Substitutions in a nanobody against an antibiotic biosynthesis monooxygenase

The target is an antibiotic biosynthesis monooxygenase from the PVC group: MICMNIILTVQEDHKIEVVRDLLCEAMRKSRNEPGCERFDVYQSQSNPNEFTMIEHWSSQEALDAHRQAEAYTTIYKPQVIPLVERVGHPVMLLD

The starting nanobody, numbered sequentially along the chain, is: EVQLVESGGGTVQPGGSLRLSCEVSGTDFDSLDLGWDRQAPGKQRELVATISKKGNIIYADSVKGRFAISRDKDKNTVYLEMNNLKPEDTAVYYCDVEGFDRRLGIDYISWGQGTQVTVSS

All structures and binding outcomes here come from computation, not measurement.

Next to the parent sequence, the mutant with G to L at position 105 is predicted to bind about equally well. This CDR3 glycine only brushes target G88, H89 and P90, and leucine just grazes P90. Binder I106 loses its packing against target V87 at no evident cost. The parent stays.

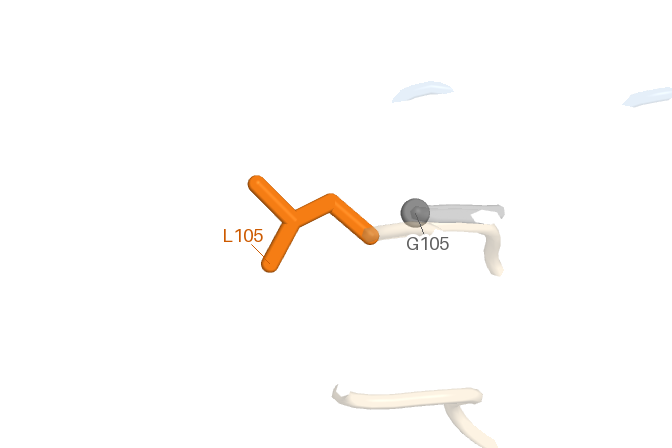
G to L at position 105, with the old side chain gray and the new one orange; target residues are blue in these close-ups, but none is near enough to draw here. Each close-up shows one of several predicted models, with close polar atoms joined by dashes; the text follows the consensus of the predictions, so the two can differ.

The F to L substitution at position 100 is roughly neutral for predicted affinity. Both CDR3 side chains rest against target P90, so a nonpolar group seems sufficient, aromatic or not. Binder E98 trades its salt bridge with target K77 for packing against R67. The parent is kept.

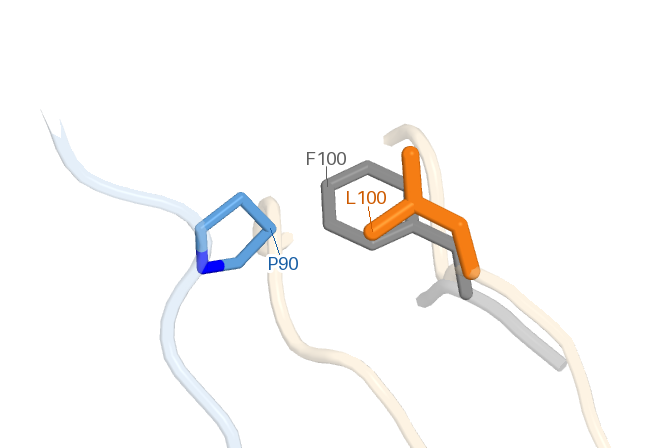
F to L at position 100, with target P90.

With S to I at position 52, the prediction flags an affinity loss. The CDR2 serine lightly touches target Q68, while the mutant cannot be placed on the target with confidence. A branched, nonpolar group may crowd this polar spot, but that is a guess. The substitution is dropped.

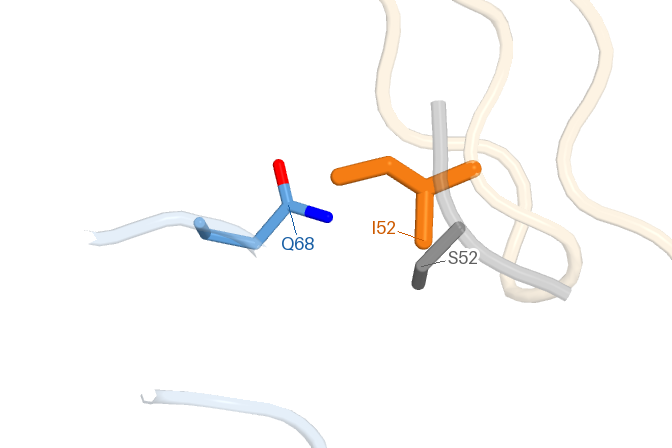
S to I at position 52, with target Q68.

Predicted affinity after L to M at position 34 stands above that of the parent. Neither CDR1 residue makes lasting contact with the target. Binder E98 shifts from target K77 to R67, but it did so in the neutral mutant at position 100 too, so the contacts do not explain the gain. This mutant becomes the parent.

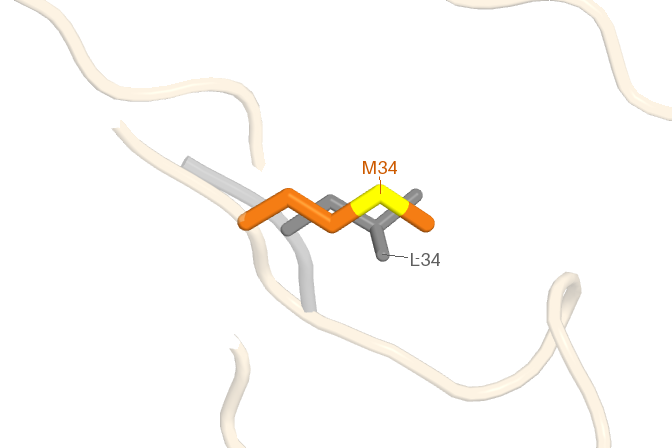
L to M at position 34, with no target residue near enough to draw.

For the mutant with I to V at position 109, modelled affinity declines. In CDR3, isoleucine lies against target I81 and R86, whereas valine, one carbon shorter, keeps only R86. The hydrophobic contact with I81 probably matters, and I109 is retained.

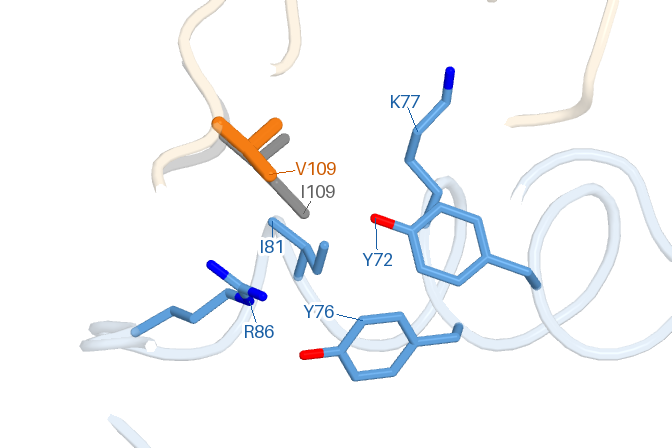
I to V at position 109, with target residues including I81 and R86.

Together, N to L at position 56, E to W at position 98 and F to E at position 100 push predicted binding downward. In CDR2, L56 leans on target Q68, which asparagine only brushed. W98 lies against target Y72 and K77 but gives up glutamate's salt bridge to R67 and hydrogen bond to Y72. E100 largely loses the contact with target P90. This mutant cannot apportion the loss, and all three substitutions are discarded.

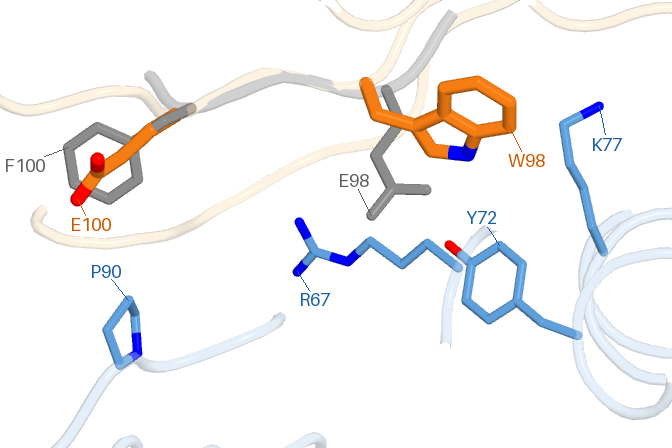
E to W at position 98 and F to E at position 100, with target R67, Y72, K77 and P90.

Compared with the parent, the mutant with Y to F at position 108 is expected to bind about as well. Either CDR3 ring only skims target R86, so the hydroxyl appears dispensable. Binder E98 switches its salt bridge from target R67 back to K77. The parent stays.

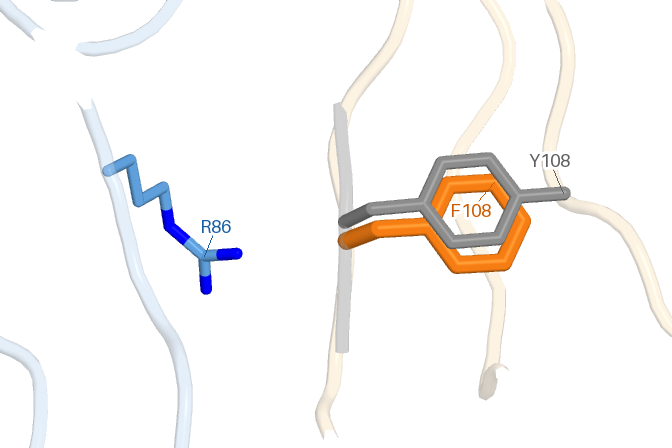
Y to F at position 108, with target R86.

The D to L substitution at position 96 sharply reduces predicted affinity. This CDR3 aspartate sits against target K77 and forms a salt bridge with it. Leucine cannot pair with that charge, and the mutant has no reliable modelled placement. The salt bridge is a likely anchor, and D96 remains.

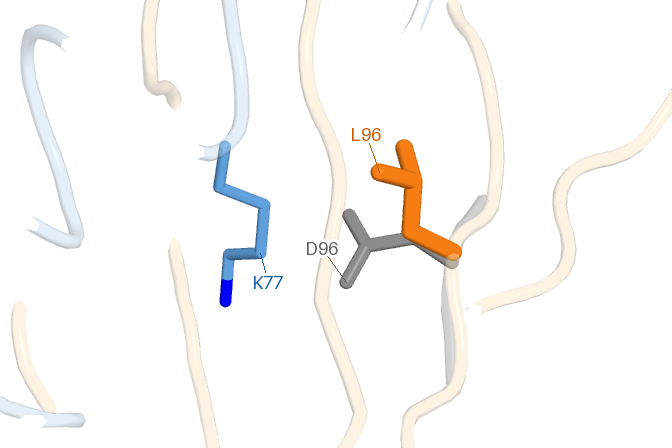
D to L at position 96, with target K77.

With K to Y at position 53, the prediction flags an affinity gain. The CDR2 lysine holds its positive charge near that of target R67. Tyrosine removes this pairing, lies against target D64 and hydrogen bonds to it, so both less repulsion and new contact may help. Elsewhere, binder E98 gains a salt bridge to target R86 but loses packing with Y72, and binder Q44 loses packing with target Q79. Y53 is carried forward.

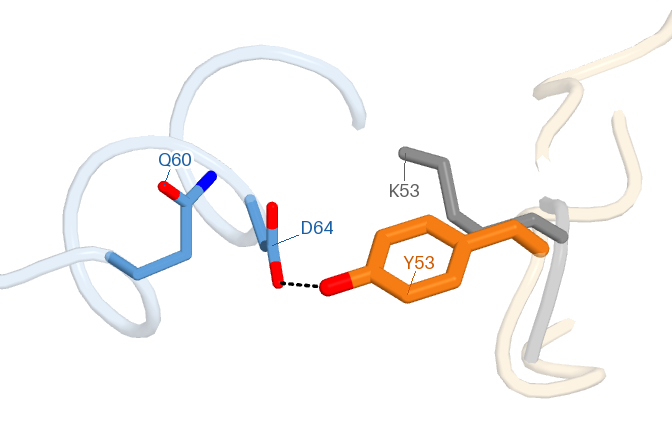
K to Y at position 53, with target Q60 and D64.

After S to L at position 31, K to S at position 54 and I to F at position 109, predicted affinity stands far below the parent's. Position 31 in CDR1 has no stable target contact either way. S54 forfeits lysine's salt bridge to target D64, and binder Y53 lets go of D64 too. F109 keeps target I81 and adds Y72 and K77, but leaves R86. Losing the hold on D64 is a plausible cause, though no substitution is isolated. None is kept.

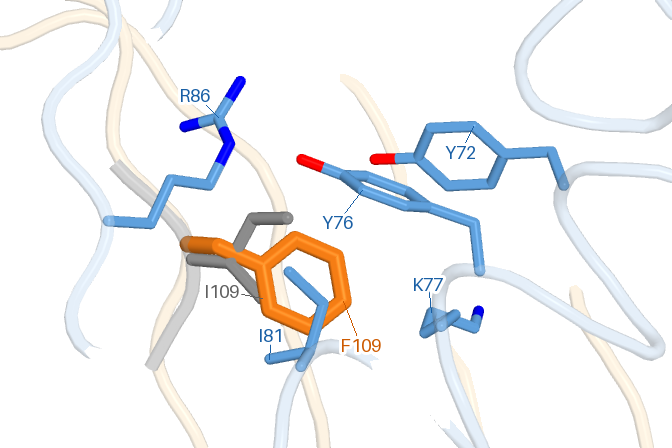
I to F at position 109, with target residues including Y72, K77, I81 and R86.

For the mutant with F to E at position 100 alone, computed affinity declines. Glutamate only grazes target P90, and binder E98 exchanges its salt bridge with target R86 for packing against Y72. Since leucine was tolerated, the likely problem is a charged group beside the nonpolar proline ring. The parent is unchanged.

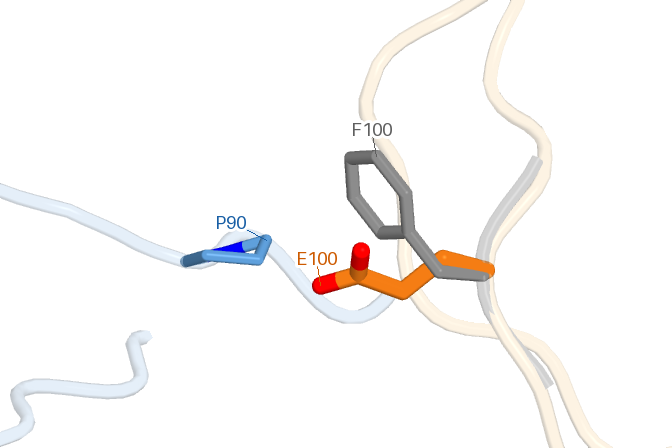
F to E at position 100, with target P90.

I to V at position 58 moves predicted binding essentially nowhere. Both CDR2 side chains lie against target Q68, so the extra carbon seems unnecessary here, unlike at position 109. The parent keeps I58.

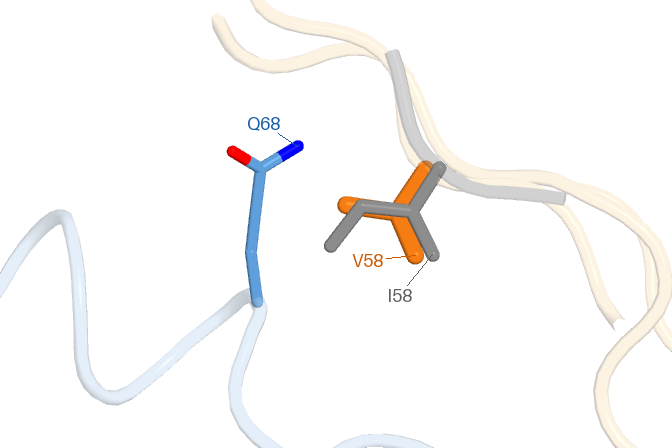
I to V at position 58, with target Q68.

Next to the current parent, which includes Y53, the mutant with Y to F at position 108 is predicted to bind equally well. Each ring again makes only glancing contact with target R86, leaving the hydroxyl no apparent role. The substitution is not adopted.

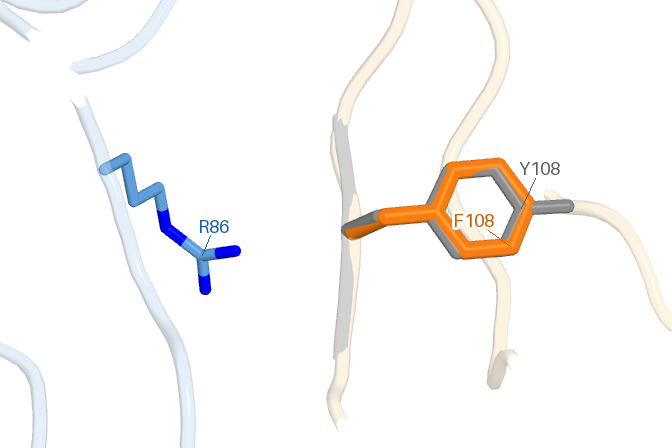
Y to F at position 108, with target R86.

The D to L substitution at position 96, made in this same parent, greatly reduces expected affinity. Once more the salt bridge to target K77 is removed and the modelled placement becomes uncertain. Y53 apparently cannot compensate, and D96 stays.

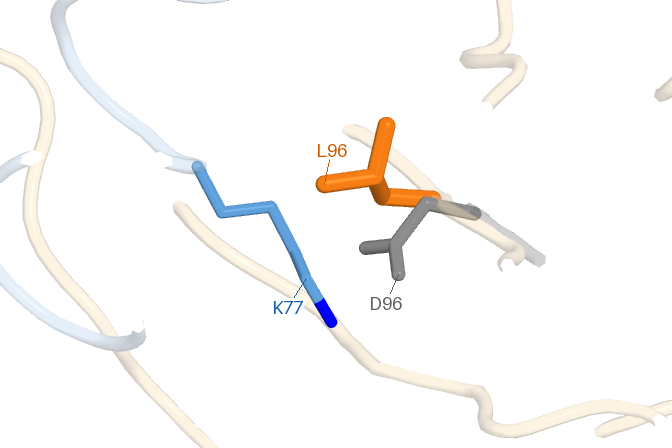
D to L at position 96, with target K77.

With I to T at position 106, the prediction flags a large affinity loss. This CDR3 isoleucine rests on target V87, and threonine touches both V87 and H89. However, binder H-bonding is not reported to improve, binder D107 loses its packing against target M4, and binder E98 trades its R86 salt bridge for packing with Y72. A smaller, polar group may suit V87 poorly and unsettle the loop. The parent is retained.

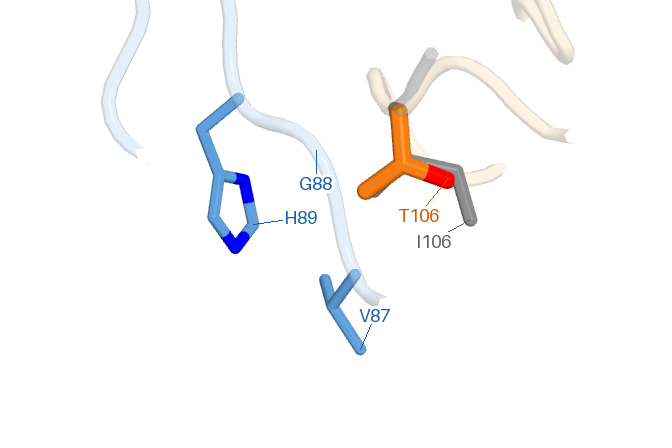
I to T at position 106, with target V87, G88 and H89.

Modelled affinity after D to N at position 33 stands above the parent's. Both CDR1 residues only brush target R67, and binder E98 again exchanges the R86 salt bridge for Y72 packing. That exchange also accompanied losses, so the contacts leave this gain unexplained. N33 joins the parent.

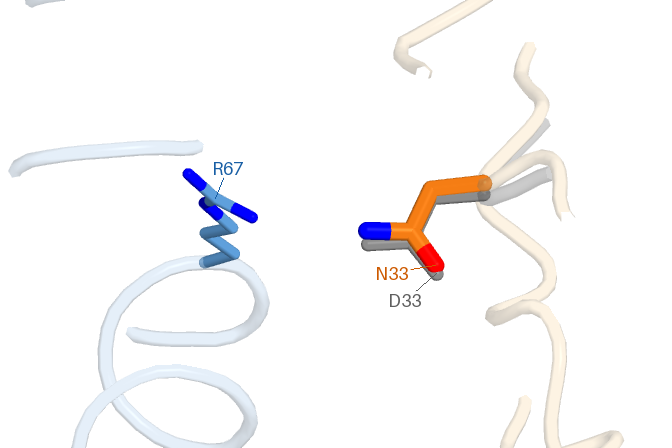
D to N at position 33, with target R67.

For the mutant with F to L at position 100, D to H at position 107 and Y to F at position 108, predicted affinity improves. L100 only grazes target P90, and F108 still skims R86. H107 replaces aspartate's salt bridges to target R67 and R86 with hydrogen bonds and adds packing against R67. It preserves the packing with M4 and G88 and the backbone hydrogen bonds to R86 and G88. Binder E98 regains its salt bridge to target K77 but loses packing with R67, and binder D96 loses packing with K77. L100 and F108 were each neutral in earlier parents, which hints at histidine, but H107 is never tested alone. All three are carried forward.

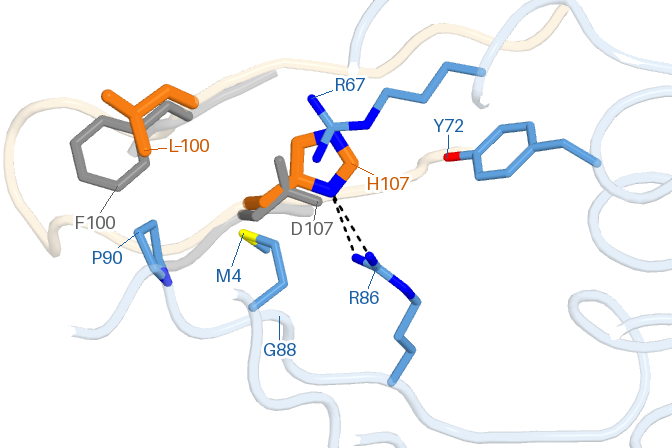
D to H at position 107 and F to L at position 100, with target residues including M4, R67, R86, G88 and P90.

Together, T to N at position 50, I to W at position 58 and I to F at position 106 push predicted binding steeply downward. In CDR2, N50 loses threonine's hydrogen bond to target Q68, and W58 moves from Q68 to T73. F106 leaves target V87 and only brushes G88, H89 and P90. Binder N56 gains a backbone hydrogen bond to Q68, but binder S52 loses its packing there. Disruption around either Q68 or V87 could be responsible. The parent stands.

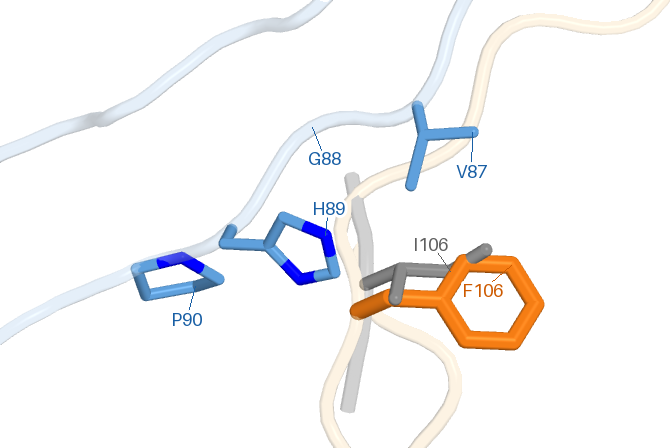
I to F at position 106, with target V87, G88, H89 and P90.

The best design carries N33, M34, Y53, L100, H107 and F108. It has a confidently modelled interface and is predicted to bind far better than the start: EVQLVESGGGTVQPGGSLRLSCEVSGTDFDSLNMGWDRQAPGKQRELVATISYKGNIIYADSVKGRFAISRDKDKNTVYLEMNNLKPEDTAVYYCDVEGLDRRLGIHFISWGQGTQVTVSS

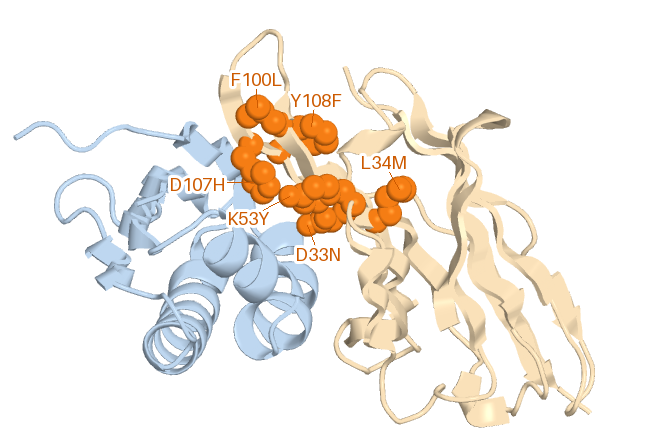
The final complex, with the target pale blue, the binder pale orange and side chains that differ from the start as orange spheres.

Against this target, the predictions favor complementary polar groups along the helices. Binder D96 supplies an acid for target K77, and binder E98 reaches target R67, Y72 and K77. Target D64 is met by binder Y53 and K54, while target Q68 takes a hydrogen bond from binder T50 and packing from S52 and a medium aliphatic residue at position 58.

Toward the target's strands, the predictions favor isoleucine at binder position 106 for target V87, isoleucine at 109 for I81 and R86, and a nonpolar residue at 100 near P90. Binder position 107 holds backbone hydrogen bonds to target R86 and G88, with histidine in the best combination. Framework R45, L47 and W111 cover target T73, P78, I81 and P82, though they go untested. Binder M34 and N33 are favored for reasons the contacts do not reveal.

The predictions argue against leucine at binder position 96, positive charge at 53 beside target R67, isoleucine at 52, glutamate at 100, and smaller side chains at 106 or 109.